# Side-chain swaps in an antibody designed against an archaeal FeS cluster biogenesis protein

The target was an FeS cluster biogenesis domain-containing protein from an Archaeoglobales archaeon, or possibly one domain of it. The site combined largely hydrophobic strands and a helical stretch with several charged and polar residues.

Target sequence: MLISEKAVEYLRENSIKEIRLSLFFDCSIKIKIELRKETSGQGIDFGGINVIADEDTLLFLEGLVIDVDLSNGGLIFRPE

Starting antibody Fv: VH: QVQLQQSGAELVKPGASVKISCKASGVTSTYLIINWVKQRPGKGLEWIGQIITLLDETNYNGKFKGKATLTADKSSSTAYMQLSSLSSEDSAVYFCARAMYLNNKLTILYWGQGTSVTVSS VL: DIQMTQTTSSLSASLGDRVTISCRASQDISEELNWYQQKPDGTVKLLIYYTDNLLSGVPSRFSGSGSGTDYSLTISNLEQEDIATYFCQQDNSPPWTFGGGTKLEIK

Predicted starting complex, target first:
Amino acid sequence: MLISEKAVEYLRENSIKEIRLSLFFDCSIKIKIELRKETSGQGIDFGGINVIADEDTLLFLEGLVIDVDLSNGGLIFRPE
Amino acid sequence: QVQLQQSGAELVKPGASVKISCKASGVTSTYLIINWVKQRPGKGLEWIGQIITLLDETNYNGKFKGKATLTADKSSSTAYMQLSSLSSEDSAVYFCARAMYLNNKLTILYWGQGTSVTVSS
Amino acid sequence: DIQMTQTTSSLSASLGDRVTISCRASQDISEELNWYQQKPDGTVKLLIYYTDNLLSGVPSRFSGSGSGTDYSLTISNLEQEDIATYFCQQDNSPPWTFGGGTKLEIK
Repeated sequence: MLISEKAVEYLRENSIKEIRLSLFFDCSIKIKIELRKETSGQGIDFGGINVIADEDTLLFLEGLVIDVDLSNGGLIFRPE
Repeated sequence: QVQLQQSGAELVKPGASVKISCKASGVTSTYLIINWVKQRPGKGLEWIGQIITLLDETNYNGKFKGKATLTADKSSSTAYMQLSSLSSEDSAVYFCARAMYLNNKLTILYWGQGTSVTVSS
Repeated sequence: DIQMTQTTSSLSASLGDRVTISCRASQDISEELNWYQQKPDGTVKLLIYYTDNLLSGVPSRFSGSGSGTDYSLTISNLEQEDIATYFCQQDNSPPWTFGGGTKLEIK
């Protein structure tokens, strides 16, 4: 799992220091993204953004990039 | 890069069962999200179901419950579909296809080459 | 189940043409609509996901549009390699369902 430079810049411009990623089921499997303005634990650093996710979530995201879609106004996932 | 290799064509008798394999290569993870799709001439494409190996989860199109059984072997990156109680309506090409999480949902992305199943009387 | 309808089952066009393939859902699918190409040899590829996101490596002459129940795939400057059958597919609500396909031929 990677985070694009655009996504890091987007997060920093919004004063986000931490993202939390988790899996949940709601008619299908989905990824929950929680944005935090302060860090609350140890995670993986991506350009000054602390990423918290369990091993299963990271495996699920293998081969994907977190990016920004300005037309949708938010974070998206795309293939690398 | 990512490739799905399906097992070869099957010629089978009515009432028998068949098991189709789908091996993923060019991936860095042993976890797979594999969908199965049926194509009969003139009938278009029908989604059979999916298996998410990470969660040991299967989801079936109700039309195929009791007909199809989806399994996987995480260690070999291989998914399987077993079709039971075969009849002429089961003669089709069957695809496996890998889904990935794109734009906040699972999307069917990479397709195998297809496996032809012919049920002959 | 959500039914997907491609009213045109076969379409003939000339090289260089602009071609539009339509797809209609039986209910609002909130732009959760994908387009697949099946070549004559049977190989299937994703072209467009979530209505208008072009997959990397797909020629830019392909585009998608639509909302609610009405969607379309457009091919500008049609090329010989575009001979294929095109399927729309909704992934808004299980079971996932496909349109009947539109076969594109060069006349």

Residues were numbered sequentially along each chain, not by an antibody scheme. At the start, heavy-chain CDR-H1 and CDR-H2 lay against target I29, L59, F60 and E62, while CDR-H3 reached K30, I31, F60, L64 and F77 to P79. A script made each mutant from the best design so far, called the baseline. All structures and changes in binding came from computation, not experiment.

## 1. Heavy-chain T30E and Y101F

In CDR-H1, heavy-chain T30 had no steady contact with the target. In CDR-H3, Y101 rested against target K30, I31, F60 and F77 and hydrogen-bonded to the I31 backbone. The two swaps were predicted to be beneficial, and both entered the baseline.

E30 found no partner either. F101 gave up the hydrogen bond and target F77 but reached I29, while heavy-chain N104 gained a backbone hydrogen bond with target I31. Phenylalanine may have suited these nonpolar surroundings better, although neither swap was tested alone.

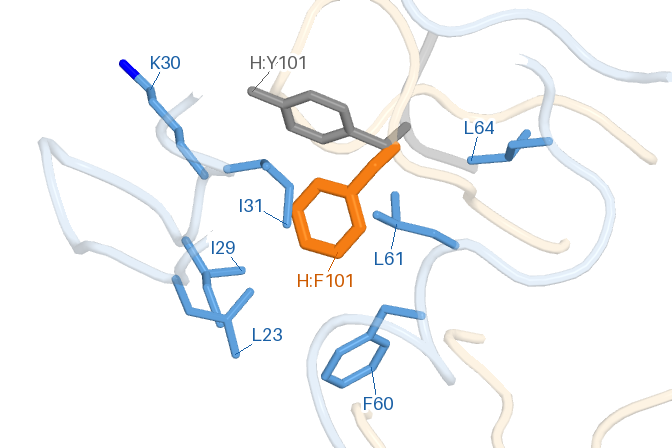
Heavy-chain Y101F near target I29, I31 and F60, with the old side chain gray, the new one orange and target residues blue. Throughout, dashed lines are the polar contacts of just the one model drawn; the description keeps to bonds found in a majority of the models.

## 2. Heavy-chain L55Y and F101Y

This mutant replaced heavy-chain L55, which touched target F60 from CDR-H2, and restored tyrosine at position 101, beside target I29 to I31 and F60. Computed binding went down, and the baseline stood.

Y55 met target L23 and I29. Y101 recovered its hydrogen bond to target I31, but heavy-chain N104 lost its backbone bond there. The two bonds may have competed, though Y55 could also have caused the decline.

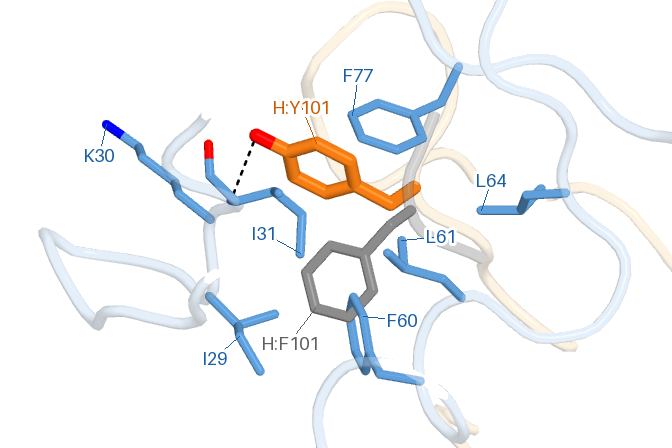
Heavy-chain F101Y among target I31, F60 and F77.

## 3. Heavy-chain L102I

Heavy-chain L102, in CDR-H3, lay against target R78 and P79. The isoleucine mutant was inferior by the score and was dropped.

I102 retained only P79, and the backbone bond between heavy-chain N104 and target I31 disappeared. Branching next to the backbone probably altered how the loop sat.

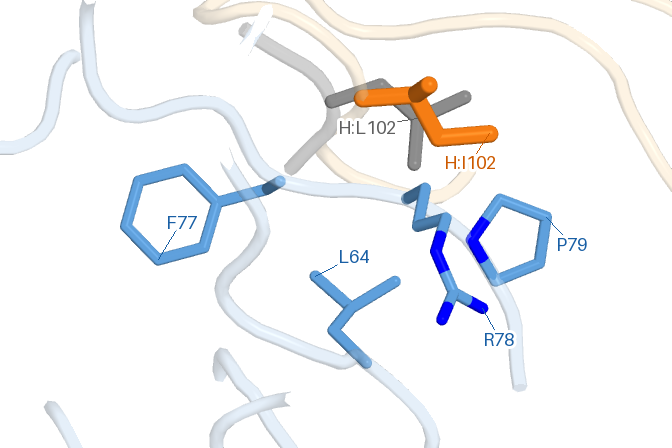
Heavy-chain L102I beside target L64, R78 and P79.

## 4. Light-chain Y49F

The light-chain framework residue Y49 only grazed target I76, F77 and R78. Removing its hydroxyl was expected to help greatly, and this mutant became the baseline.

F49 settled against target I76. Elsewhere, heavy-chain Y31 gained contact with target D56 and F60, including a hydrogen bond to D56. A purely nonpolar ring plausibly fitted better beside isoleucine and let the whole Fv adjust.

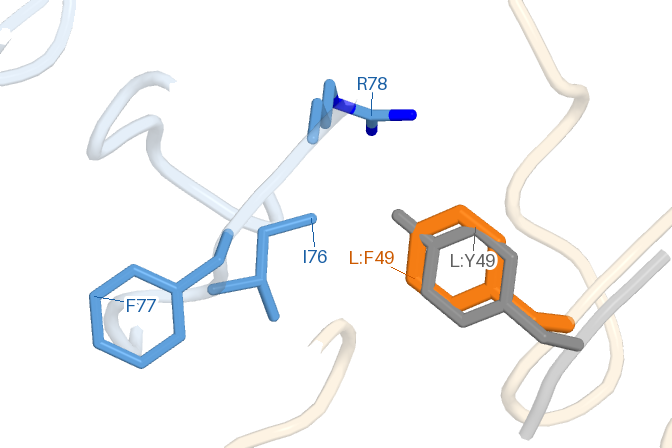
Light-chain Y49F facing target I76, F77 and R78.

## 5. Heavy-chain L106M and light-chain F49R

Heavy-chain L106, in CDR-H3, touched target I29, and light-chain F49 touched target I76. The pair of swaps was predicted to be strongly deleterious and was discarded.

The complex could not be modelled reliably, leaving no contacts to interpret. A charge against I76 may have been costly, but its effect could not be separated from that of methionine.

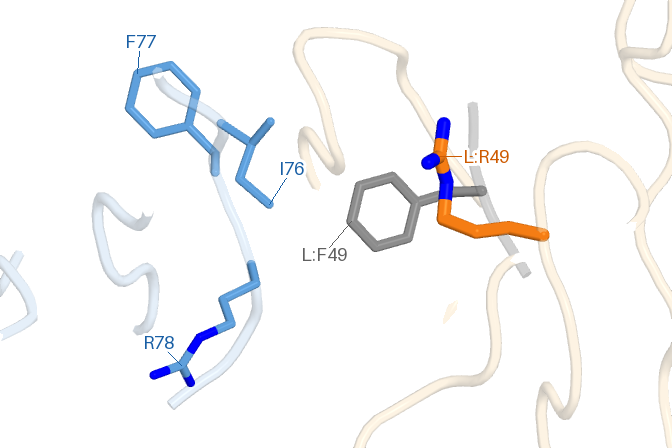
Light-chain F49R with target I76, F77 and R78.

## 6. Heavy-chain L55F

In this baseline, heavy-chain L55 made only glancing contact with target I29. With phenylalanine there, computed binding fell sharply, so leucine stayed.

F55 pressed against I29, but heavy-chain L102 and N104 lost their backbone bonds with target F77 and I31, respectively. A larger ring may have displaced CDR-H3, a reading also consistent with the tyrosine in mutant 2.

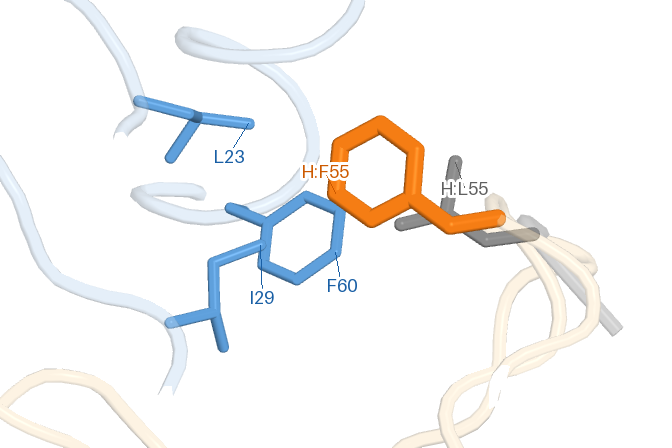
Heavy-chain L55F near target L23, I29 and F60.

## 7. Heavy-chain L102M

Heavy-chain L102 now contacted target L64 and P79 and shared a backbone hydrogen bond with F77. Methionine was expected to hurt and was not kept.

M102 preserved the bond and the P79 contact but lost L64. Together with the isoleucine result, this suggested that leucine's shape mattered beyond its hydrophobicity.

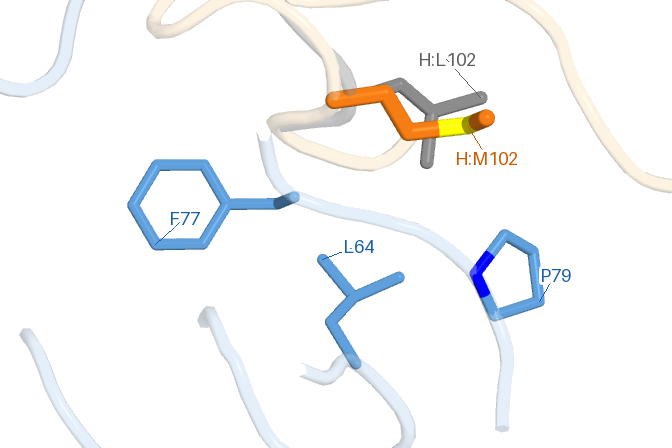
Heavy-chain L102M beside target L64, F77 and P79.

## 8. Heavy-chain I33Y

Heavy-chain I33, in CDR-H1, leaned on target F60. The tyrosine mutant was far inferior by the score, leaving the baseline unchanged.

No trustworthy bound arrangement emerged. The larger ring may have lacked room beside F60, but there were no contacts to confirm this.

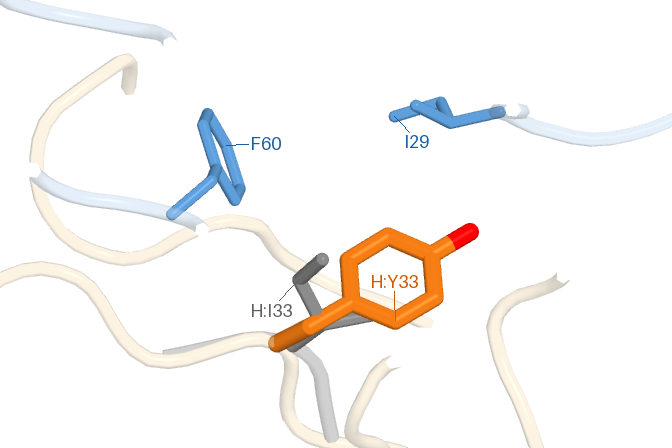
Heavy-chain I33Y with target I29 and F60.

## 9. Heavy-chain Y31L

From CDR-H1, heavy-chain Y31 covered target D56, L59 and F60 and hydrogen-bonded to D56. Leucine was predicted to be neutral, and the baseline retained tyrosine.

L31 touched target L59 and E62, while heavy-chain L54 and L55 picked up target L59 and F60, respectively. These gains may have offset the loss of the ring and its hydrogen bond.

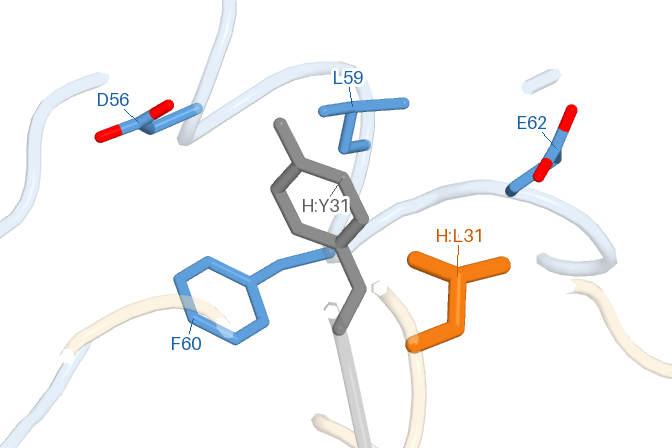
Heavy-chain Y31L near target D56, L59, F60 and E62.

## 10. Heavy-chain F101W and L106F

Heavy-chain F101 was surrounded by target L23, I29, K30, I31, F60 and L61, and heavy-chain L106 also touched I29. Enlarging both was expected to hurt severely, and neither swap was carried forward.

The prediction could not place the antibody with confidence. Crowding around target I29 was a plausible cause, arising from either swap or both.

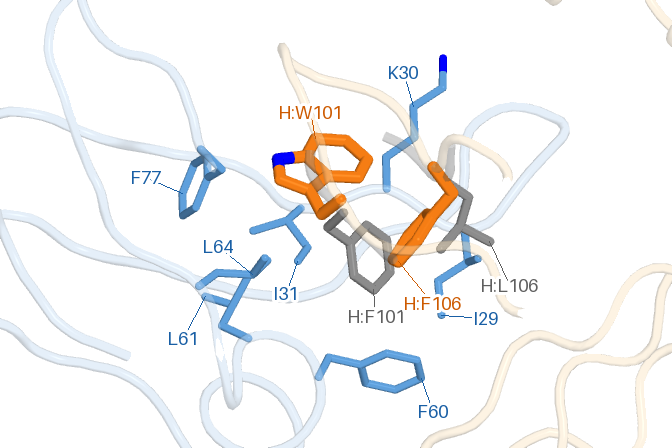
Heavy-chain F101W and L106F with target I29, I31 and F60.

## 11. Heavy-chain N103T

Heavy-chain N103, in CDR-H3, only brushed target I76. Computed binding went up with threonine, which joined the baseline.

T103 lightly touched target I76 and F77. Heavy-chain F101 lost target L61, and heavy-chain N104 lost some contact with target I31 while keeping their backbone pairing. These changes did not explain the gain, though threonine may have favored an extended loop shape.

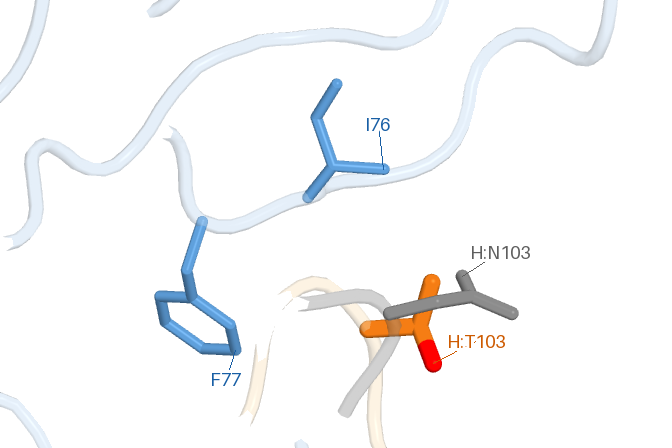
Heavy-chain N103T beside target I76 and F77.

## 12. Heavy-chain N104V and light-chain E31N

Heavy-chain N104 paired through its backbone with target I31, whereas light-chain E31, in CDR-L1, had no stable partner. The mutant was about level with the baseline by the score and was not adopted.

V104 kept the bond and added packing against target I31 and I33, while light-chain N31 grazed target N72. The backbone bond, available to either residue, may have mattered more than the side chain.

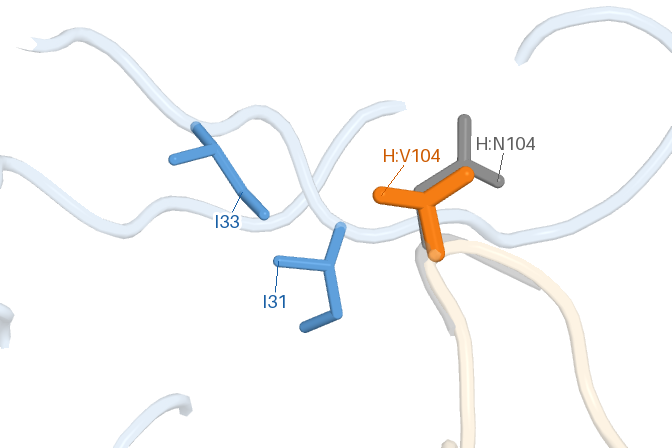
Heavy-chain N104V near target I31 and I33.

## 13. Heavy-chain L54K and light-chain N53I

Heavy-chain L54, in CDR-H2, rested on target D56 and F60. Light-chain N53, in CDR-L2, hydrogen-bonded to target D69 and touched I76. These swaps were predicted to be highly deleterious and were rejected.

K54 formed a salt bridge with D56 but left F60, and I53 touched D69 and I76 without the hydrogen bond. Heavy-chain F101 also lost target L23 and I29. The salt bridge apparently could not repay these losses, although the share of each swap was unknown.

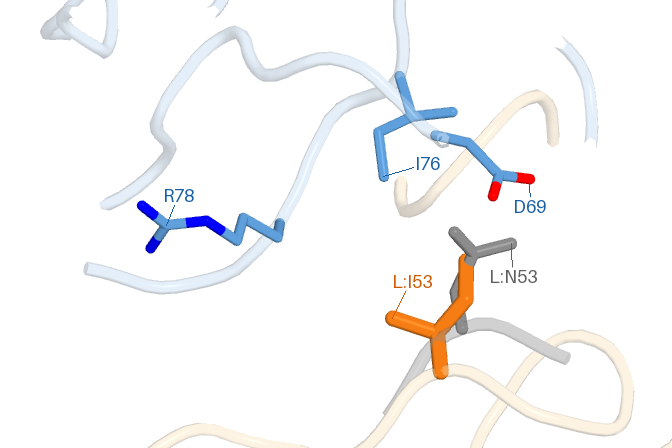
Light-chain N53I beside target D69, I76 and R78.

## 14. Heavy-chain N104V

Heavy-chain N104, the backbone partner of target I31, was next swapped on its own. Computed binding was essentially unchanged, and asparagine remained.

Valine again preserved the bond and contacted target I31 and I33. The added packing seemed to bring no net benefit, and the comparison with mutant 12 implied that light-chain E31N had also done little.

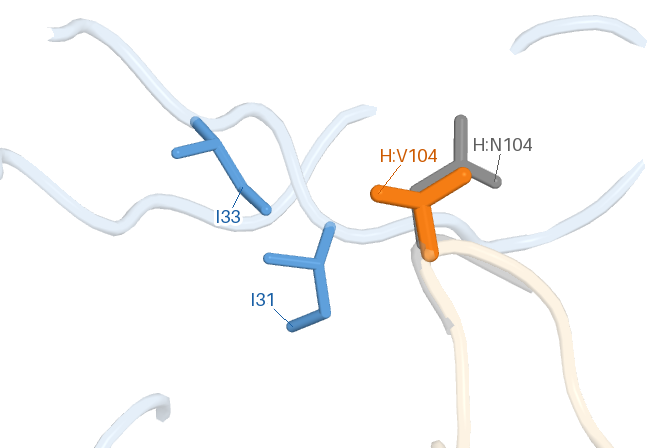
Heavy-chain N104V with target I31 and I33.

## 15. Heavy-chain T103I and light-chain D52H

Heavy-chain T103 skimmed target I76 and F77. Light-chain D52, in CDR-L2, hydrogen-bonded to target S71 and sat near the like charge of D69. By the score, the mutant was far inferior, and the baseline held.

H52 kept the S71 bond without the like-charge pairing, and I103 gained packing against I76 and a backbone bond with F77. These local changes did not account for the decline. Heavy-chain Y31 lost target D56 and heavy-chain F101 lost target L23, so one or both swaps may have shifted the Fv.

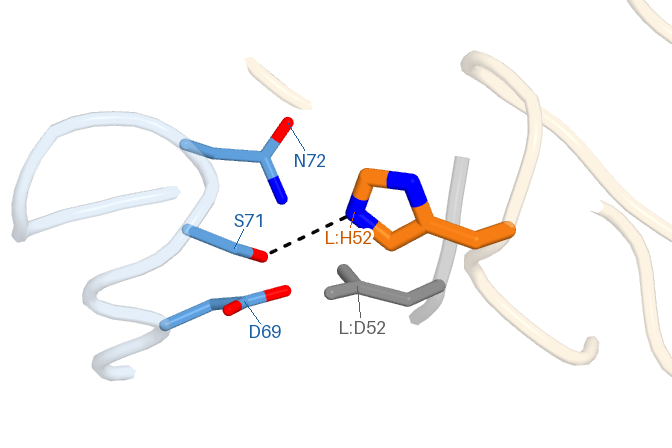
Light-chain D52H near target D69, S71 and N72.

## 16. Heavy-chain Y31G

This swap removed the heavy-chain Y31 side chain, which contacted target D56, L59 and F60. It was expected neither to help nor to hurt, and tyrosine was kept.

G31 scarcely reached L59 and F60, but heavy-chain I52, L54 and L55 gained contacts with that pair. As with leucine at this position, CDR-H2 appeared to compensate.

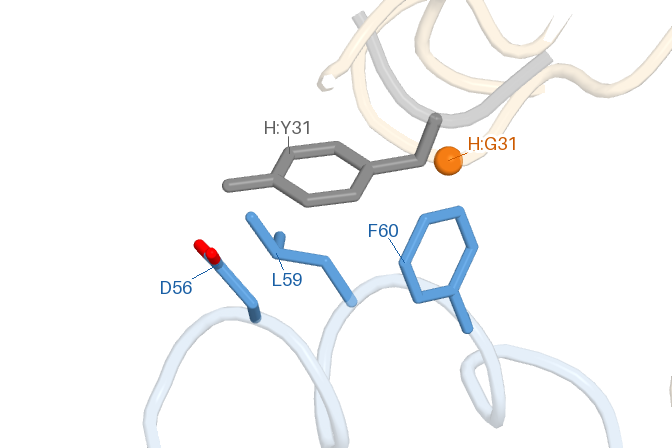
Heavy-chain Y31G beside target D56, L59 and F60.

## The resulting design and the target's preferences

The best design was mutant 11, carrying heavy-chain T30E, Y101F and N103T and light-chain Y49F. It was far superior to the start by the score, and its interface was predicted with confidence.

Final sequence: VH: QVQLQQSGAELVKPGASVKISCKASGVTSEYLIINWVKQRPGKGLEWIGQIITLLDETNYNGKFKGKATLTADKSSSTAYMQLSSLSSEDSAVYFCARAMFLTNKLTILYWGQGTSVTVSS VL: DIQMTQTTSSLSASLGDRVTISCRASQDISEELNWYQQKPDGTVKLLIFYTDNLLSGVPSRFSGSGSGTDYSLTISNLEQEDIATYFCQQDNSPPWTFGGGTKLEIK

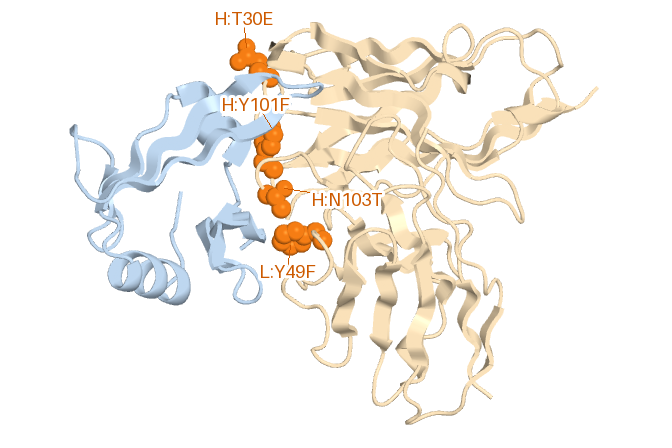
The final complex, with the target pale blue, the antibody pale orange and side chains that differ from the start as orange spheres.

The predictions favored a closely fitted hydrophobic interface built around CDR-H3. Heavy-chain F101 sat among target L23, I29, K30, I31 and F60, and leucine outperformed isoleucine and methionine at heavy-chain 102, beside target L64 and P79. Backbone hydrogen bonds tied heavy-chain 102 and 104 to target F77 and I31, with threonine preferred to asparagine at the position between them. Aliphatic heavy-chain I33 and L54 covered target F60. On the light chain, phenylalanine at 49, against target I76, gave the clearest single gain, and N53 offered a polar partner to target D69. Heavy-chain 31 tolerated leucine or glycine, and heavy-chain 104 tolerated valine.

The predictions disfavored the aromatic rings tried at heavy-chain 33 and 55. With less certainty, because the swaps came in pairs, they also argued against extra bulk at heavy-chain 101 and 106, positive charge at heavy-chain 54 or light-chain 49, isoleucine at heavy-chain 103 or light-chain 53, and histidine at light-chain 52. Overall, they favored small refinements of shape and polarity over swaps that gained a local contact while disturbing the rest of the interface.